# A nanobody against a Leptospira wolffii copper chaperone

The site on this copper chaperone from Leptospira wolffii poses a problem of mixed chemistry. One short helix exposes two lysines and a glutamate beside an alanine and a leucine, with loops at either end and a strand alongside. A binder has to accommodate charges of both signs while also covering nonpolar surface.

Target sequence: MYELILEGMTCSHCAKTVEKAVLSAEPSSKPSVDLDTQKVTVDNGDIEKISQAIEDSGYSVVSTRKL

Starting nanobody (VHH): QVQLQESGGGLEQPGGSLRLSCATSGVTGSIFYIGWYRQAPGKQRELVATFAEGGTAIYADFVEGRFTISRDNAKNTVYLQMNGLRPEDTAVYYCHAVIDDDEADELEHYWGQGTQVTVSS

Folding the sequences together gives this model.
């Protein structure tokens, strides 16, 4: 399981955009987005591929860590 | 109210075939993913096959061309044709939908009740 800290998720629609990006990169993943903390958790997947998909959607990935 | 109802599971011999059906109703947004997961005893639920937006089919590597996902939009039904069944395909198979409702803040995930597939060893 990974935790990603993002910048730029300033609206409720942002969470859905990020979730779609993660799912498009890793269809079997289970992303969870928390707007209040600017965090995304993902149960599985290639973290580099997921990070790239999030950045391609217009959000910065500030850090990642394995949980 | 979104509802997913699976049918078509059963007992088969190795090399046999089954066709699973998932009837859908109550969808109020656009379908982002619709397809099939499975869960064997003591294992985590895993993707088998799904349709993405635009109609592209995505298959897990272990499918190895043996299963085919299809849909009949007139019947609101998604199918999984399973050929070349192996004992390791034994699992409960779940229909899964991811719905993008414009008025929702997050994608909505729905699961069916599951249908048992058993392949004798």
């Amino acid at each position: 399981m990974y935790e990603l800290i993002l910048e730029g998720m300033t609206c409720s629609h942002c969470a859905k955009t990020v979730e779609k990006a993660v799912l498009s990169a890793e269809p079997s993943s289970k992303p969870s987005v928390d707007l209040d903390t600017q965090k995304v958790t993902v149960d599985n997947g290639d973290i580099e591929k997921i990070s790239q998909a999030i950045e391609d959607s217009g959000y910065s990935v500030v850090s990642t860590r394995k949980l | 109210q979104v509802q997913l109802q699976e049918s078509g599971g059963g007992l088969e011999q190795p090399g046999g075939s089954l066709r699973l059906s998932c009837a859908t109703s109550g969808v109020t947004g656009s379908i982002f993913y619709i397809g099939w997961y499975r869960q064997a005893p003591g294992k985590q639920r895993e993707l088998v096959a799904t349709f993405a937006e635009g109609g592209t089919a995505i298959y897990a590597d272990f499918v190895e061309g043996r299963f085919t996902i299809s849909r009949d939009n007139a019947k609101n039904t998604v199918y999984l044709q399973m050929n070349g069944l192996r004992p390791e395909d034994t699992a409960v198979y779940y229909c899964h939908a991811v719905i993008d409702d414009d008025e929702a803040d997050e994608l909505e995930h729905y699961w069916g009740q599951g249908t048992q597939v058993t392949v004798s060893s």

All structures and outcomes here are computed, with each mutation's effect inferred from a predicted interface and none measured. Residues are numbered sequentially along each chain, without an antibody numbering scheme.

In the starting model, binder F32 and Y33 of CDR1 cover target L23, and Y33 joins binder L47 and I58 around target P27. CDR3 follows the helix, where binder D100 forms salt bridges with target K16 and K20, and binder L107 lies against target K16, E19 and K20.

## CDR1 and CDR3 along the target helix

The first design combines F32->M and V98->Q, and the predicted verdict is strongly destabilizing for binding. Before the change, binder F32 rests on target K20 and L23, while binder V98 only grazes L23. The variant has no reliably modelled pose, so its contacts cannot be read. Losing a ring and placing an amide near a leucine are both plausible costs, but this pair does not separate them. The starting design stays.

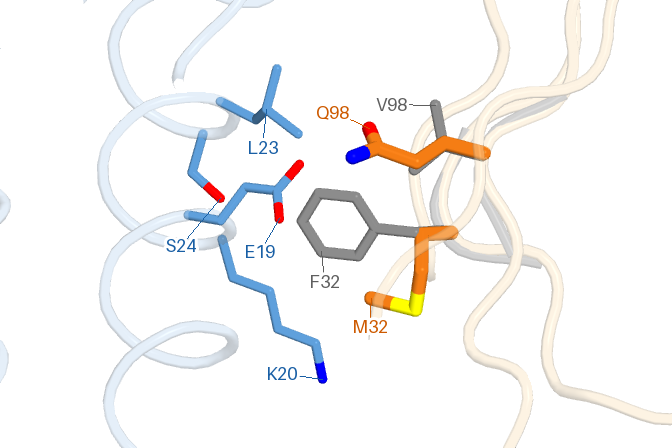
Binder F32->M and V98->Q, overlaid on the earlier pose near target E19, K20, L23 and S24, with old side chains gray, new ones orange and target residues blue. Dashes in these pictures mark polar contacts in a single prediction; the text follows the consensus of the predictions, so the two can differ.

Computed against the running best, E106->F comes out positive for binding. The binder's glutamate only skims target K16 and E19, whereas the phenylalanine settles onto target A15, E19 and V33. The ring probably buries nonpolar surface between helix and strand, and it also removes a negative charge near E19. Binder D105 stops packing against target S12 and binder H109 loses its hydrogen bond to target E19, yet the balance is favorable. F106 is carried forward.

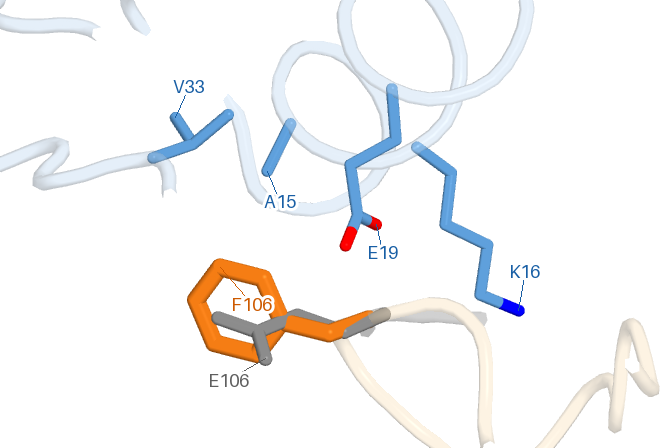
Binder E106->F beside target A15, K16, E19 and V33.

Relative to the running best, L107->E greatly weakens the predicted association. Binder L107 lies across target K16, E19 and K20, and its backbone hydrogen-bonds to E19. With glutamate, no dependable pose emerges. Two nearby lysines might seem to invite an acid, but the leucine probably uses the hydrocarbon stems of these residues, and a carboxylate would also sit close to that of E19. L107 stays.

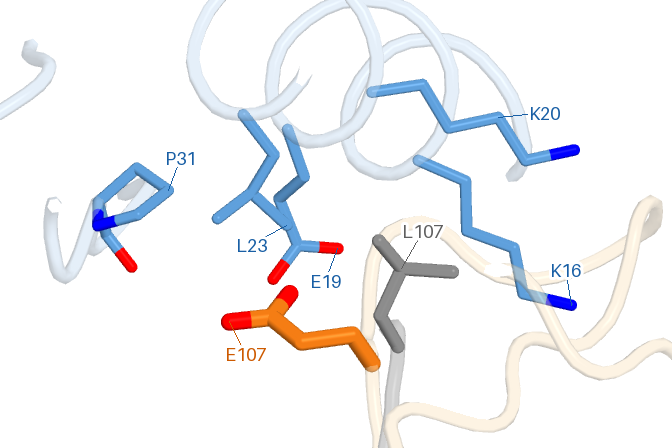
Binder L107->E, overlaid on the earlier pose near target K16, E19, K20, L23 and P31.

The binder is next altered by D105->Q, and its modelled grip tightens. The aspartate makes only glancing contact with target S12, A15 and K16. Glutamine, longer and uncharged, reaches target L35, and binder D100 gains packing against target K16. Extra reach may help, as may one less charge in a very acidic loop. Q105 joins F106 in the running best.

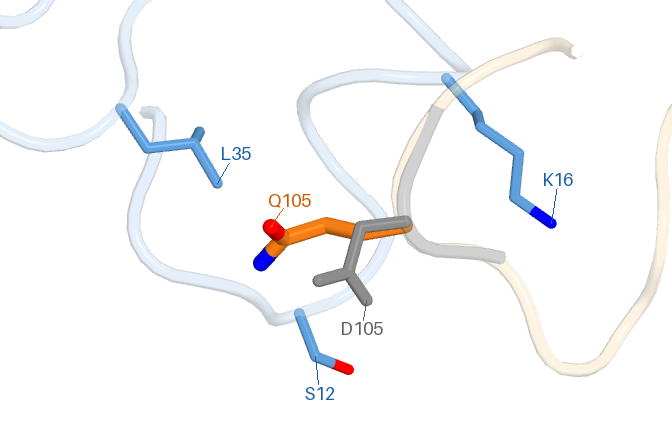
Binder D105->Q with target S12, K16 and L35.

Judged against the running best, F106->D confers sharply diminished predicted binding. The ring's packing on target A15, E19 and V33 gives way to faint contact with A15 and K16. Binder H109 recovers its hydrogen bond to target E19, while binder D100 loses packing on target K16. A short, charged side chain seems unable to cover this largely nonpolar patch, and F106 is retained.

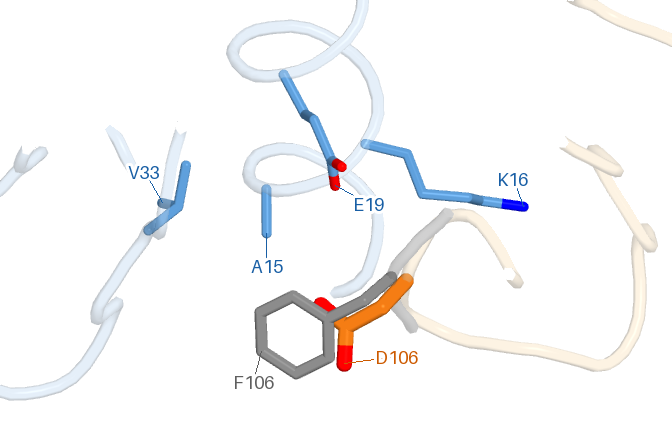
Binder F106->D near target A15, K16, E19 and V33.

For F106->G, the computed verdict is strongly destabilizing for binding. Glycine merely brushes target K16 and E19, leaving A15 and V33 without the ring. The losses spread along the loop: binder D100 and L107 stop packing on target K16, and binder Q105 leaves target L35. Since glycine adds no charge, this suggests that the ring itself matters and may steady its neighbors, although added backbone flexibility could contribute. F106 stays.

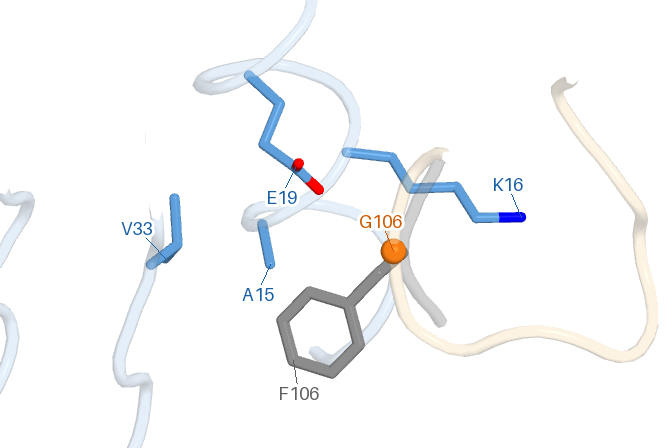
Binder F106->G with target A15, K16, E19 and V33.

## Around target K16, K20 and L23

The computed outcome of F32->N against the running best is negative for binding. Binder F32 covers target K20 and L23, but asparagine keeps only a slight touch on K20. The adjacent binder Y33 also loses its packing on target P27. A small polar group is probably a poor cover for a leucine and a lysine stem, and the mutation is dropped.

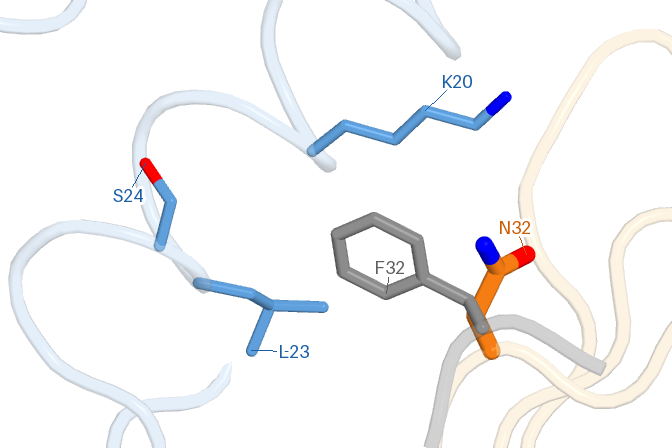
Binder F32->N beside target K20, L23 and S24.

Relative to the running best, D102->S leaves the predicted association essentially unchanged. The binder's aspartate barely reaches target K16, and serine sits just as loosely beside target H13 and K16. This acid appears to gain little from the nearby lysine. The running best keeps D102.

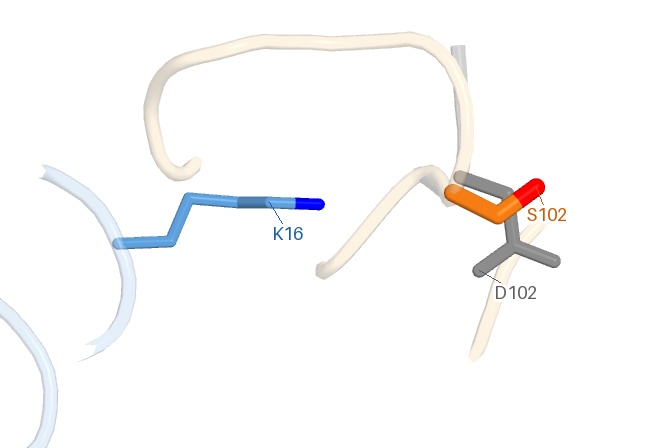
Binder D102->S near target K16.

With F32->A, the binder's modelled grip loosens. Alanine has no consistent contact with the target, so the ring's packing on target K20 and L23 disappears, and binder Y33 again comes off target P27. Binder E53 gains a salt bridge to target K20, which does not make up the loss. Being nonpolar seems insufficient at position 32 without the size to reach the helix. F32 stays.

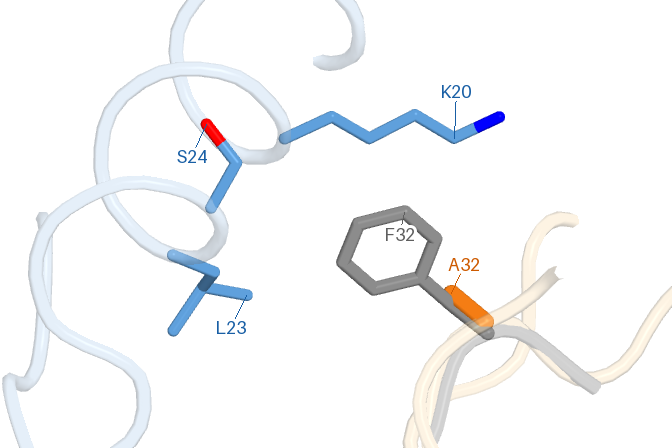
Binder F32->A with target K20, L23 and S24.

Judged against the running best, L107->F is predicted to bind far less well. The ring keeps leucine's contacts with target K16, E19 and K20, including the backbone hydrogen bond, and adds target L23. Binder H109 also gains packing on target K30. However, binder D100 loses both its packing and its salt bridge with target K20. The bulkier side chain may disturb that charge pair, so touching more of the target need not help. L107 is retained.

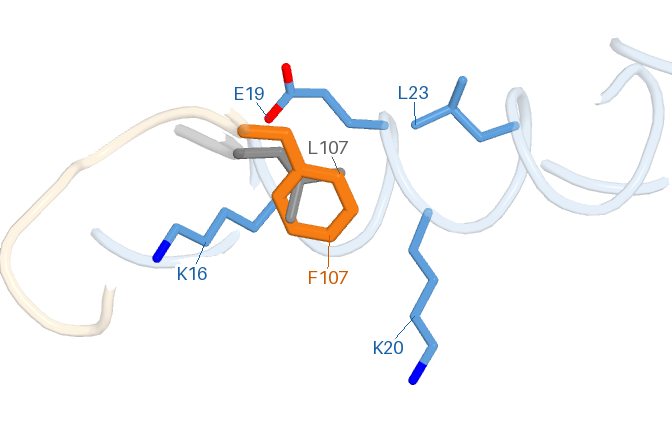
Binder L107->F among target K16, E19, K20 and L23.

The next design pairs A104->V with F106->L, and the predicted verdict is strongly destabilizing. Binder V104 preserves alanine's backbone hydrogen bond to target K16. Binder L106 packs only on target A15, giving up E19 and V33. Elsewhere, binder L47 gains packing on target P27 and binder D100 loses it on target K16. The reduced coverage at 106 is a plausible cause, but this design cannot exclude a cost from valine. Neither mutation is kept.

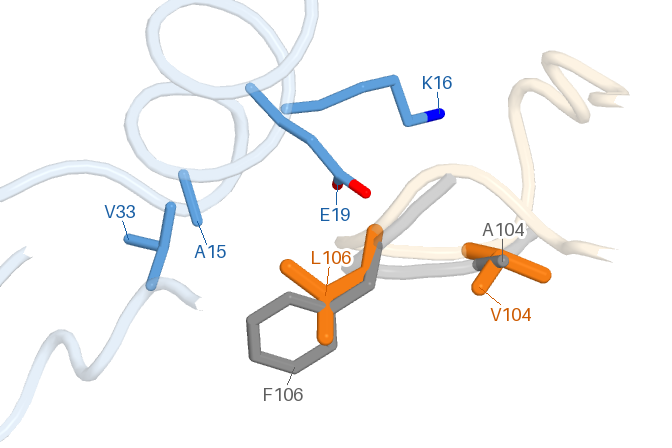
Binder F106->L and A104->V near target A15, K16, E19 and V33.

Computed against the running best, F32->G with D102->N is negative for binding. Binder G32 offers no lasting contact in place of the ring on target K20 and L23, while binder N102 grazes target K16 much as aspartate does. Binder Y33 again loses target P27, and binder H109 gains target K30. The pattern resembles the single mutations at 32, which points toward the missing ring without isolating it. The pair is dropped.

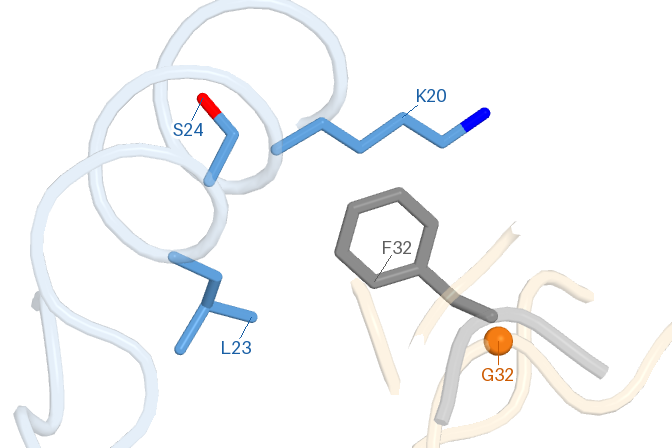
Binder F32->G near target K20, L23 and S24.

Relative to the running best, F32->W with D100->E greatly weakens the predicted association. Beforehand, binder F32 packs on target K20 and L23, and binder D100 both packs and forms salt bridges with target K16 and K20. The variant cannot be placed with confidence. Both mutations keep the chemical class but enlarge the side chain beside K20, so crowding is possible, though either could be responsible. F32 and D100 stay.

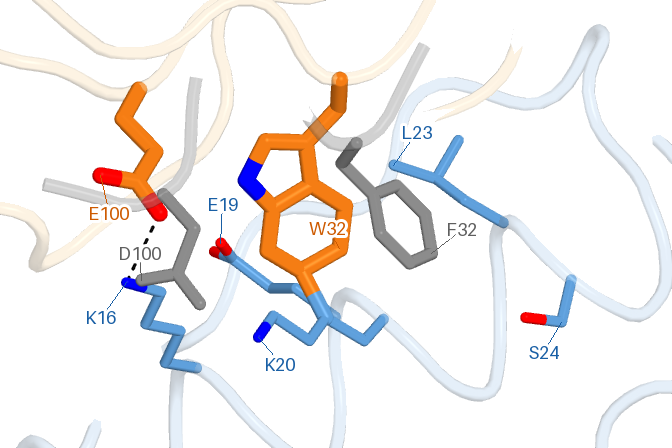
Binder F32->W and D100->E with target K16, E19, K20, L23 and S24.

## The CDR loops from target H13 to V33

The binder is altered by G29->S and V98->I, and its predicted grip tightens. Binder position 29 has no steady target contact before or after, and binder I98 grazes target L23 just as valine does, so direct contacts do not explain the gain. Elsewhere, binder L47 packs on target P27, the backbone of binder D102 hydrogen-bonds to target H13, and binder Q105 trades packing on target L35 for a backbone-to-backbone hydrogen bond with target K16. The loops may be seated differently, but neither mutation can be credited alone. Both are carried forward.

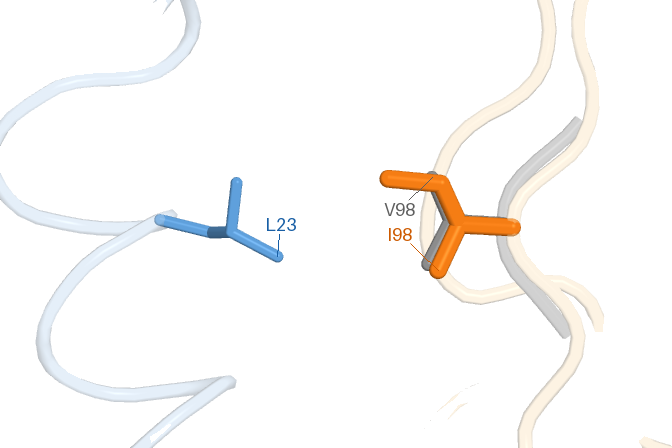
Binder V98->I beside target L23.

Judged against this running best, L107->T confers much poorer predicted binding. Threonine keeps the backbone hydrogen bond to target E19, adds another hydrogen bond to it, and still packs on target E19 and K20. It loses leucine's packing on target K16. Together with the glutamate and phenylalanine variants, this suggests that the position needs a nonpolar side chain of closely matched size and shape. L107 stays.

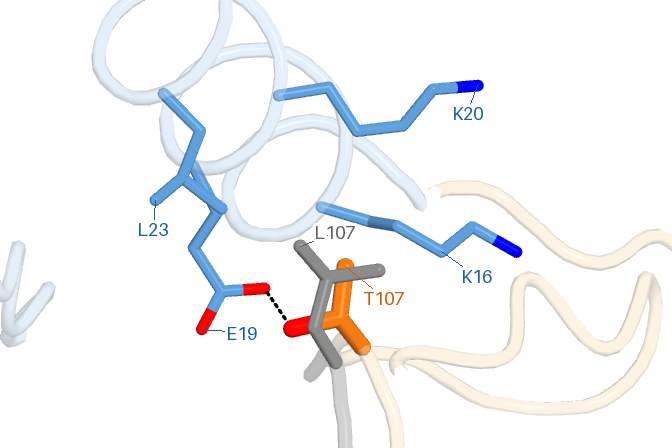
Binder L107->T among target K16, E19, K20 and L23.

For D102->P, the computed verdict is roughly neutral for binding. Proline gives up the backbone hydrogen bond to target H13 and only skims target H13 and K16, while binder D100 loses packing on K16. Neither contact appears essential here. The running best is unchanged.

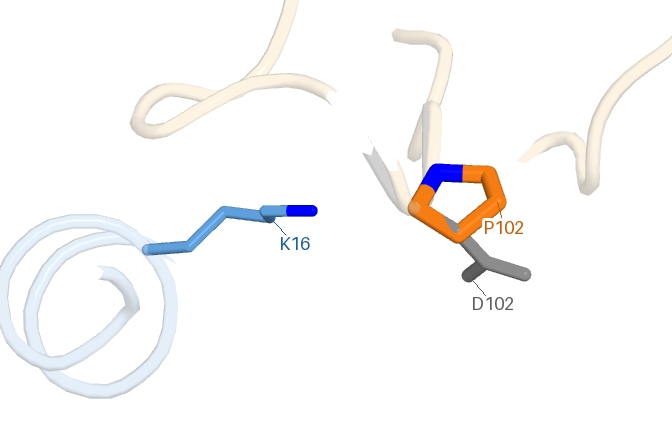
Binder D102->P near target K16.

The computed outcome of D102->W against the running best is about flat. Tryptophan keeps the backbone hydrogen bond to target H13 but finds no new packing, and binder D100 again loses packing on target K16. Tolerance of serine, proline and tryptophan suggests that this side chain faces mostly solvent. D102 remains.

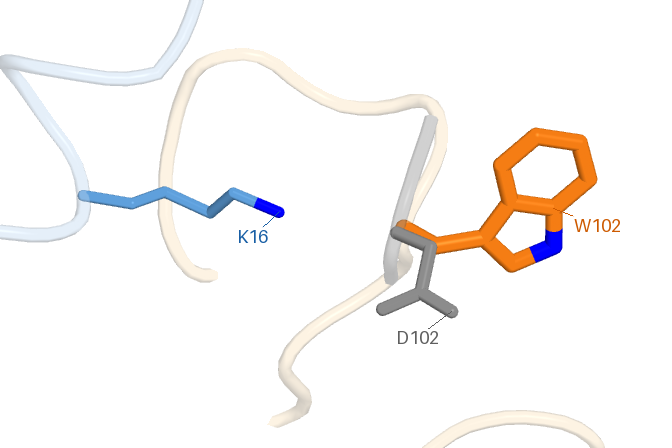
Binder D102->W beside target K16.

Relative to the running best, F106->L on its own greatly weakens the predicted association. Leucine loses the ring's packing on target A15, E19 and V33 and only grazes target K16. Backbone hydrogen bonds vanish from binder D101 and A104 to K16 and from binder D102 to target H13. In exchange, D102 forms a salt bridge with K16, and binder Q105 packs on target S12 and hydrogen-bonds to H13. The loop seems to shift without the broad ring, even with a hydrophobic replacement. F106 is retained.

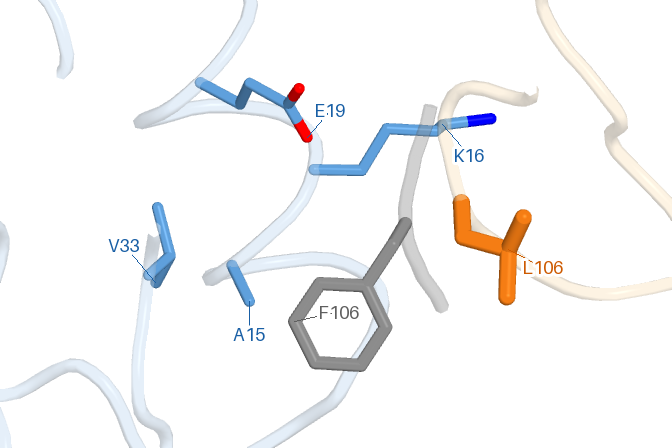
Binder F106->L with target A15, K16, E19 and V33.

## The whole interface

The best design overall carries G29->S, V98->I, D105->Q and E106->F. It has a confidently modelled interface and is predicted to bind far better than the starting nanobody.

Final sequence: QVQLQESGGGLEQPGGSLRLSCATSGVTSSIFYIGWYRQAPGKQRELVATFAEGGTAIYADFVEGRFTISRDNAKNTVYLQMNGLRPEDTAVYYCHAIIDDDEAQFLEHYWGQGTQVTVSS

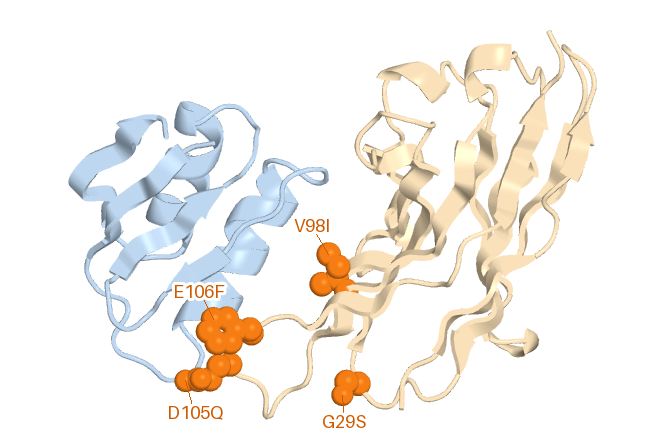
The final complex, with the target pale blue, the binder pale orange and side chains that differ from the start as orange spheres.

The predictions favor a binder that covers the nonpolar surface around this charged helix with well-fitted side chains. They favor phenylalanine at binder 106 over target A15, E19 and V33, leucine at binder 107 across target K16, E19 and K20, and phenylalanine at binder 32 over target K20 and L23.

Around these, the modelled interface uses binder D100 to pair with both target lysines, CDR3 backbone hydrogen bonds to target H13, K16 and E19, and binder Y33, L47 and I58 around target P27. None of these supporting residues is tested by a mutation of its own at 33, 47, 58 or 100. Glutamine is preferred to aspartate at binder 105, S29 and I98 are supported only as a pair, and binder 102 tolerates very different side chains.

The predictions argue against small replacements at binder 32, against acids, glycine or leucine at 106, and against polar or bulkier residues at 107. In these models, an added salt bridge or hydrogen bond does not compensate for lost packing at those three positions.